# Fitting a minibinder to Sjogrens syndrome scleroderma autoantigen 1

This site on Sjogrens syndrome scleroderma autoantigen 1, from Candidatus Thorarchaeota, poses a mixed chemical problem. A helix carries nonpolar side chains close to charged ones, while nearby loops expose polar backbone. A binder has to cover the greasy surface without leaving buried polar groups short of partners.

Target sequence: MTDESENSIKKMAELLRRGATMLAQSCPQCGSPLLKVEDDIYCATCDRRVVIVESDREAEAEAVKVLIPKLRETLIRKLSTLTNVLESEDNPEELTKLANLMVLLLQALDRLETISD

Starting binder, 88 residues: QNMPQLDLKEILKNYKKASKENRLDYIVVMRRMIKQVDKFLKDPKKAYEPHEPKSPVELERMRKNIKEYKEENKGLFKEFEKIIKANQ

Co-folded model of the target and the binder:
Amino acid sequence: MTDESENSIKKMAELLRRGATMLAQSCPQCGSPLLKVEDDIYCATCDRRVVIVESDREAEAEAVKVLIPKLRETLIRKLSTLTNVLESEDNPEELTKLANLMVLLLQALDRLETISD
Amino acid sequence: QNMPQLDLKEILKNYKKASKENRLDYIVVMRRMIKQVDKFLKDPKKAYEPHEPKSPVELERMRKNIKEYKEENKGLFKEFEKIIKANQ
């Protein structure tokens, strides 16, 4: 048992009695319900003001950030495979298709480097 | 992470140990928390705060998560509902 937990409950109760709104969102650090007092959002457990930026754009940006290393690795593997196919292909029409695909994959890889920057 | 994560077992334990005066603070918090959970499950769009809009897809994901939280803790929710009613 912790005095911190009991102190948190007292602070929440005081704010709620004064008209604070309990939000459906949780504190990202500790998971406690957030309280809104006028224009400010507080976590009574952390005893501090919390700034929340919640948008689908931020969630999407984090998901893309996780995917970039895997996508880069996949493109490199495809380029390696394509290089092996190029080595054994003698048909000019097929070579042109392979070269065009190679350029597209290299451009995709370059674009990934720009996003990572 | 957008879910209430109050440890209801720990809160109930501390409530039982608390003085009569301090128990009132637990009742205020738990009444409001249960009310907010029920309000959100009924109408997530109307109940959501802060006032930044979320897509219907994200709100439904949050609703599912809060429903699971309430179901996982249904015995504790019922226990606190009894405590709250007894202290009206």

All structures and effects on binding described here are computed, not measured. Each mutant is built from and compared with the parent, meaning the best design so far, and every change is in the binder.

## The binder's second helix

The first mutant is Met33→Tyr, at a position where methionine rests against target Met22. The prediction is a gain in affinity, so this becomes the parent. Tyrosine keeps target Met22 and also reaches target Pro33. The broader ring probably covers this nonpolar patch better, enough to outweigh losses elsewhere, including a backbone hydrogen bond from binder Met3 to target Ser26.

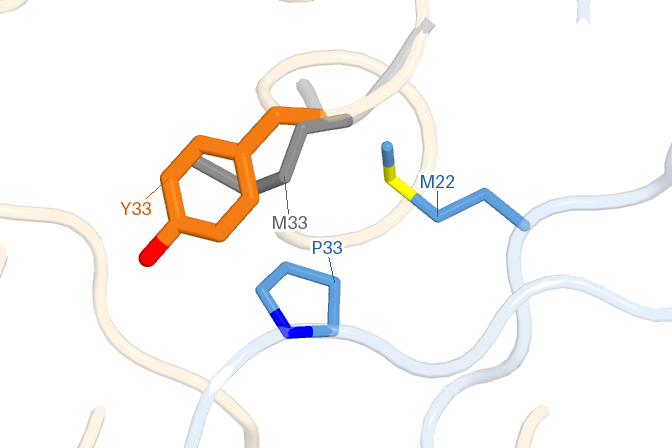
Met33→Tyr, with the old side chain in gray, the new one in orange, and target Met22 and Pro33 in blue. Dashes in these pictures mark polar contacts in a single prediction; the text follows the consensus of the predictions, so the two can differ.

One turn away, Val29→Tyr replaces a small side chain lying against target Ile9, Met12 and Ala13. Swapped into the parent, it leaves predicted binding about the same and is not kept. The tyrosine retains target Ile9 and Met12 but exchanges Ala13 for Met22, which may be a roughly even trade.

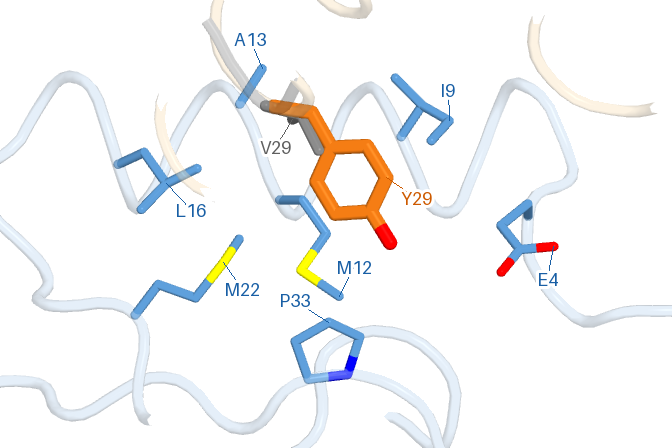
Val29→Tyr among target residues including Ile9, Met12, Ala13 and Met22.

Asp25→Glu lengthens an acid that touches target Lys10 and Ala13 and forms a salt bridge with target Arg17. Versus the parent, it is predicted to bind worse. Glutamate keeps the same partners, so the contacts do not explain the loss. One possibility is that a longer, more flexible side chain costs more to hold still.

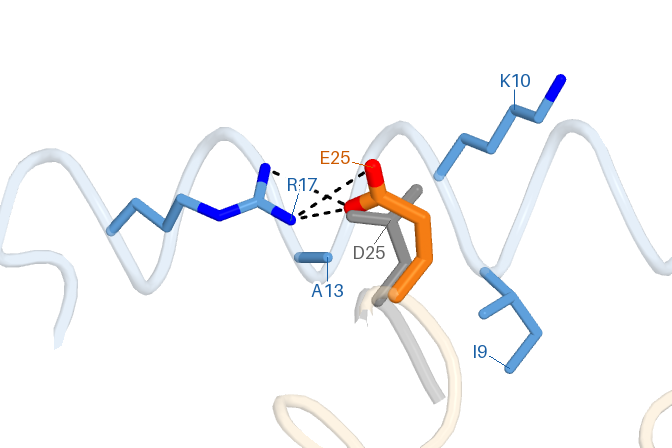
Asp25→Glu beside target Ile9, Lys10, Ala13 and Arg17.

## The flanking loops and the helical face

Glu52→Lys reverses the charge of a binder loop residue that sits near another acid, target Asp56. Computed affinity shows essentially no change, and the parent stands. Lysine leans against target Glu54, and binder His51 gains a hydrogen bond to the backbone of target Ala24. Relieving the repulsion seems to be worth little, perhaps because water already screens it.

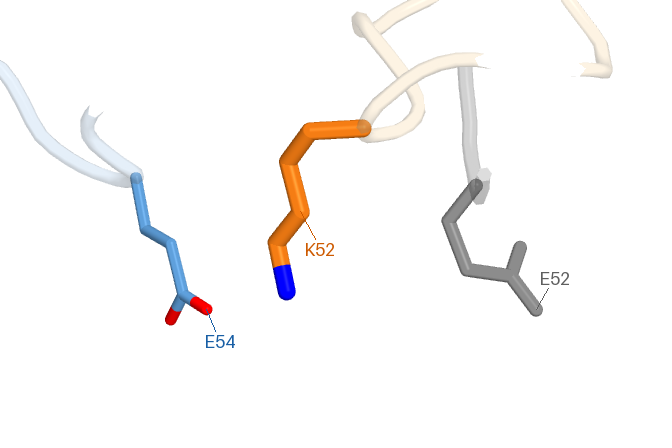
Glu52→Lys near target Glu54, with the old binder laid onto the new pose.

Back on the second helix, Val29→Ile adds one carbon to the valine facing target Ile9, Met12 and Ala13. This change severely impairs modelled binding. Those contacts all persist and others appear nearby, so they offer no explanation. Since the larger tyrosine is tolerated, shape is a likelier cause than size: isoleucine, branched next to the backbone, may have few ways to place its extra carbon.

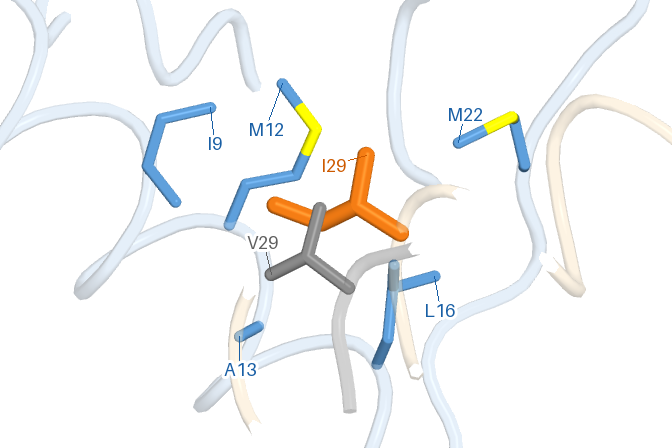
Val29→Ile facing target Ile9, Met12, Ala13, Leu16 and Met22.

Pro4→Leu alters the binder's N-terminal loop, where proline nestles against target Ala24, Gln25, Ser26 and Pro33. The mutant is expected to bind worse than the parent. Leucine touches only target Ala24, although binder Met3 picks up target Gln25. Proline's ring restricts its own backbone and probably helps this loop match the target's contour.

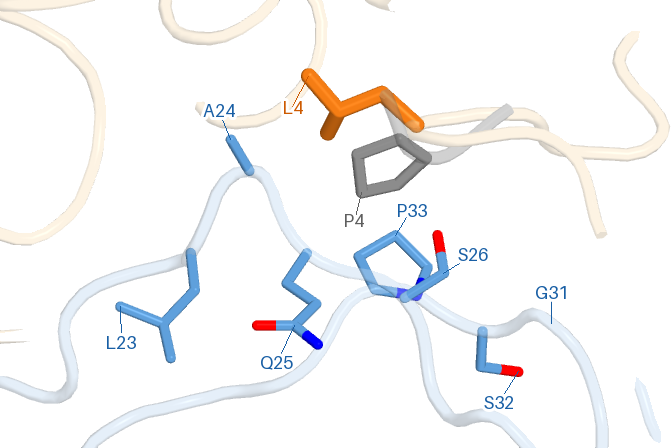
Pro4→Leu with target loop residues including Ala24, Gln25, Ser26 and Pro33.

## The rim of the interface

Leu24→Glu + Tyr48→Phe changes a leucine that only grazes target Arg17 and a third-helix tyrosine lying on target Ala24 and Gln25. Together they give no appreciable change in predicted affinity, and neither is kept. Glutamate still only brushes the arginine, while phenylalanine preserves the ring's contacts. Placing opposite charges near each other does not guarantee a salt bridge.

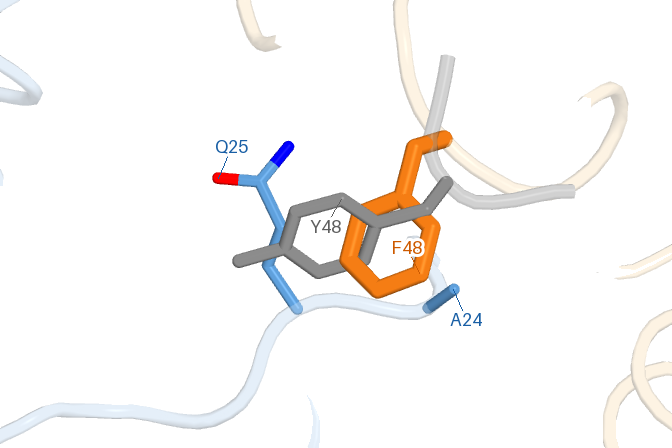
Tyr48→Phe against target Ala24 and Gln25.

In Glu10→Ile + Asn22→Thr, the old glutamate on the first helix scarcely reaches target Ser5, and the asparagine on the second has no stable target partner. The pair boosts predicted binding, and both changes carry forward. Isoleucine meets target Met1, while threonine sits against target Glu6 and Lys10 and hydrogen-bonds to that glutamate. Binder Pro4 also gains target Ser32. Engaging underused positions plausibly helps, though neither change can be credited alone.

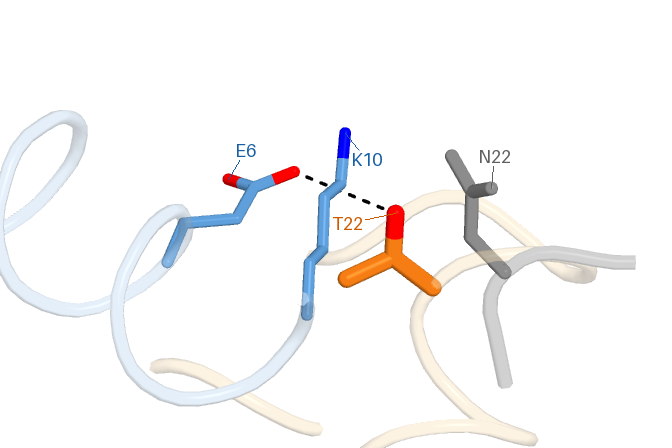
Asn22→Thr beside target Glu6 and Lys10.

Glu52→Tyr revisits the loop glutamate, which in this parent skims target Ile52, Val53 and Glu54. The mutant is predicted to bind better and becomes the parent. The ring settles onto target Ile41 and Ile52. Elsewhere, binder Gln5 and Asp7 gain backbone-to-backbone hydrogen bonds with target Thr2, and binder Leu6 reaches target Glu4. Because lysine also removes the acid without benefit, the new contacts are a likelier cause than the loss of charge.

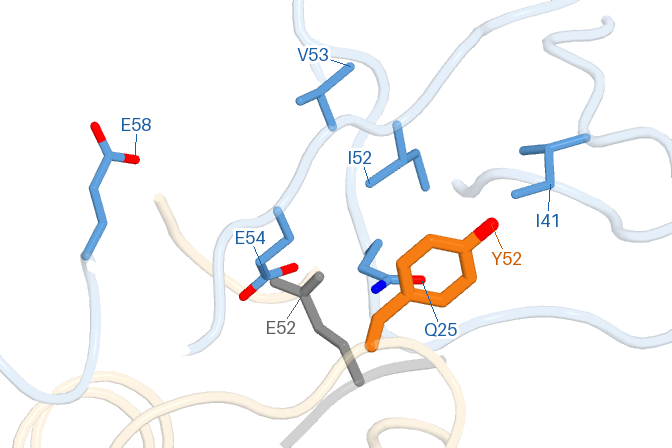
Glu52→Tyr with target residues including Ile41, Ile52, Val53 and Glu54.

Gln1→Leu + Glu49→Leu replaces two polar loop residues, neither in lasting contact with the target. The calculation returns a loss in affinity. Binder Leu1 now touches target Gln25, binder Leu49 touches target Ala24, and binder Asn2 pairs its backbone with target Ser26. These additions leave the loss unexplained, a reminder that more contact need not mean a better interface.

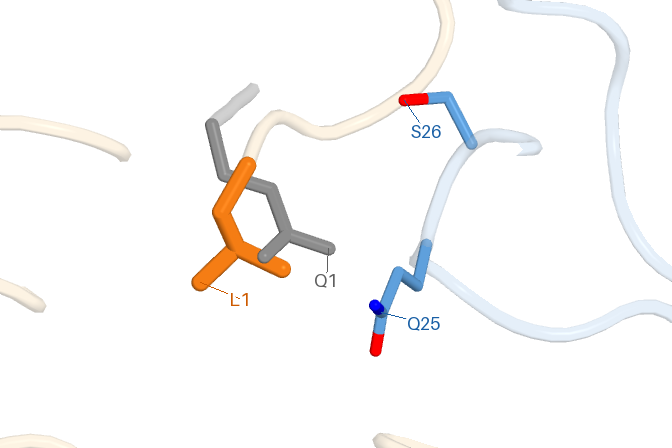
Gln1→Leu near target Gln25 and Ser26.

## The N-terminal loop and the helix salt bridge

Leu6→Ser puts a small polar group where leucine lies against target Glu4 and Pro33. Introduced into the parent, it sharply weakens predicted binding. Serine finds no stable partner, the binder shifts, and its Pro4 loses target Gln25, Ser26 and Ser32. The leucine appears to be a nonpolar anchor that also positions its neighbours.

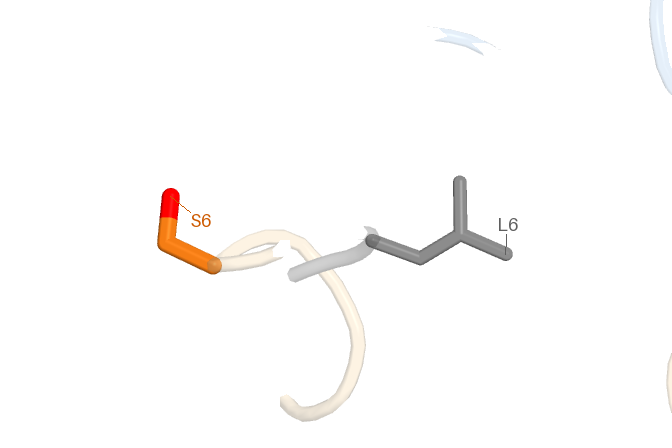
Leu6→Ser, with the old binder laid onto the new pose and no target residue close enough to draw.

Asp25→Leu removes the acid that pairs with target Arg17 and touches target Lys10 and Ala13. Against the parent, it is computed to bind far worse. The binder adopts a different pose, with leucine on target Leu106, outside the original site. Taken with the glutamate mutant, this suggests that both the charge and the short reach of aspartate matter.

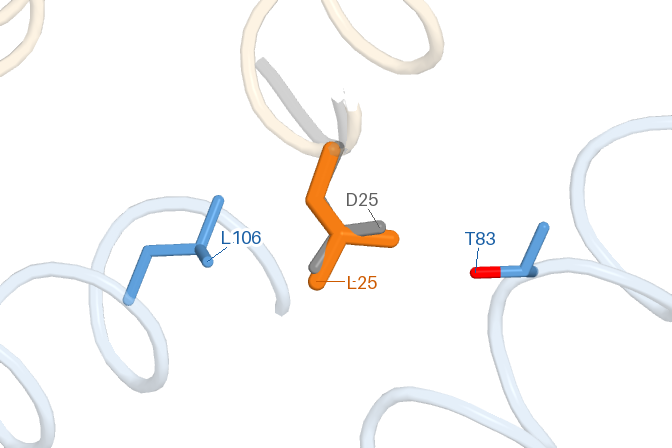
Asp25→Leu with target Thr83 and Leu106, the old binder laid onto the new pose.

Asp7→Gly strips the side chain from a residue that contacts target Met1 and shares a backbone hydrogen bond with target Thr2. The result is a large loss in predicted affinity. Glycine makes no lasting contact, and binder Gln5 switches its backbone pairing from target Thr2 to Gly31. Glycine can form the same backbone bonds in principle, but its flexibility may let the loop wander.

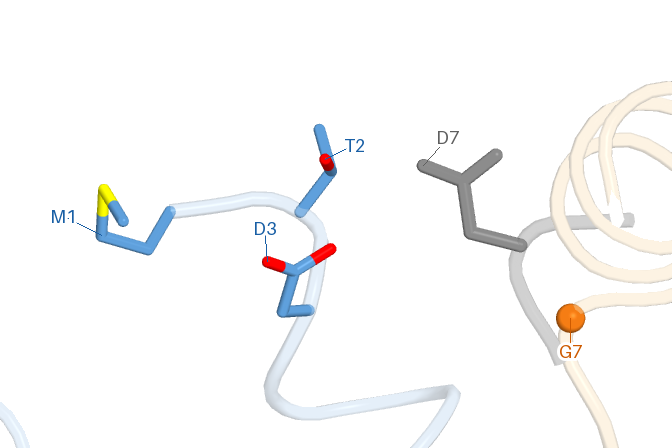
Asp7→Gly alongside target Met1, Thr2 and Asp3.

Asp7→Leu gives the same position, alongside target Met1 and Thr2, a nonpolar side chain. This change greatly impairs modelled binding. Leucine lies on target Ile9 and Pro33 instead, the pose shifts, and binder Met3 and Pro4 lose contacts. Flexibility alone cannot account for both mutants, so aspartate probably favors a particular loop arrangement that neither replacement supports.

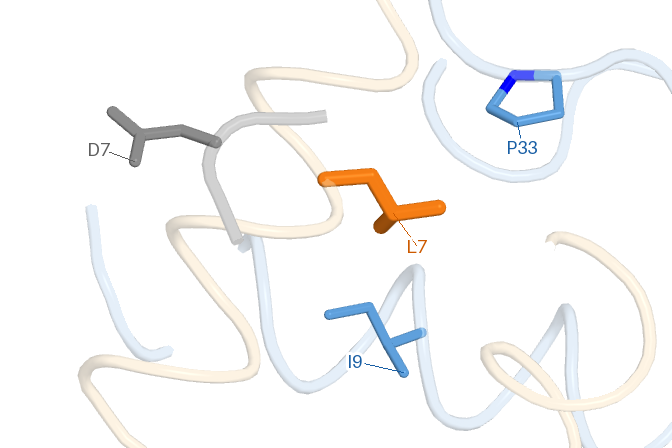
Asp7→Leu with target Ile9 and Pro33, the old binder laid onto the new pose.

Met3→Ala shortens a side chain resting on target Ala24. Relative to the parent, it is expected to bind worse. Alanine hardly reaches target Ala24 and Ser26. Some contacts form elsewhere, but binder Gln5 loses its bond to target Thr2 and binder Leu6 loses target Glu4. Methionine's length may help seat the whole loop.

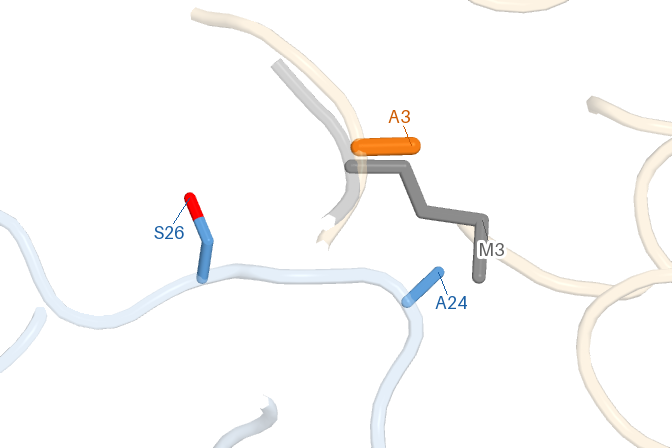
Met3→Ala near target Ala24 and Ser26.

Pro4→Phe places an aromatic ring where proline now fits against target Gln25, Ser26, Ser32 and Pro33. Predicted affinity falls. Phenylalanine touches target Ala24 and Pro33, and the backbone bonds from binder Gln5 and Asp7 to target Thr2 disappear. As with leucine, added bulk seems a poor substitute for proline's compact, constrained shape.

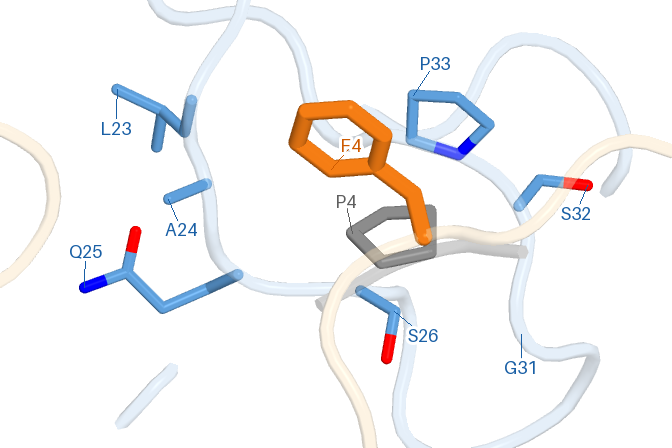
Pro4→Phe among target residues including Ala24, Gln25, Ser26, Ser32 and Pro33.

## The interface as a whole

The best design of the series carries Glu10→Ile + Asn22→Thr + Met33→Tyr + Glu52→Tyr. It is predicted to bind far better than the start, and its interface is modelled with confidence.

Final binder: QNMPQLDLKIILKNYKKASKETRLDYIVVMRRYIKQVDKFLKDPKKAYEPHYPKSPVELERMRKNIKEYKEENKGLFKEFEKIIKANQ

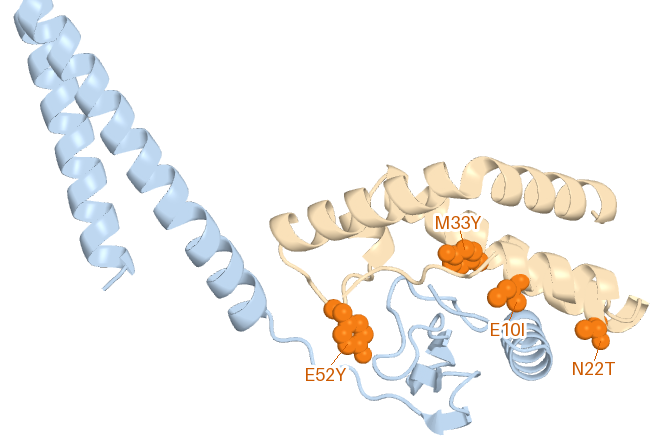
The final complex, with the target in pale blue, the binder in pale orange, and side chains that differ from the start as orange spheres.

On the binder's second helix, the predictions favor a short acid at 25 to meet target Arg17, valine at 29 against the target's nonpolar helix face (tyrosine is tolerated), and tyrosine at 33 over target Met22. At the rim they favor an aromatic ring at binder position 52 on target Ile41 and Ile52, along with the binder's nonpolar Ile10 and hydrogen-bonding Thr22, tested only as a pair.

In the binder's N-terminal loop, they favor long Met3, rigid Pro4, hydrophobic Leu6 and small, acidic Asp7, with the backbone paired to target Thr2. They argue against isoleucine at binder position 29, lengthening or removing the acid at 25, adding leucines at 1 and 49 together, and side chains that loosen or reshape the N-terminal loop.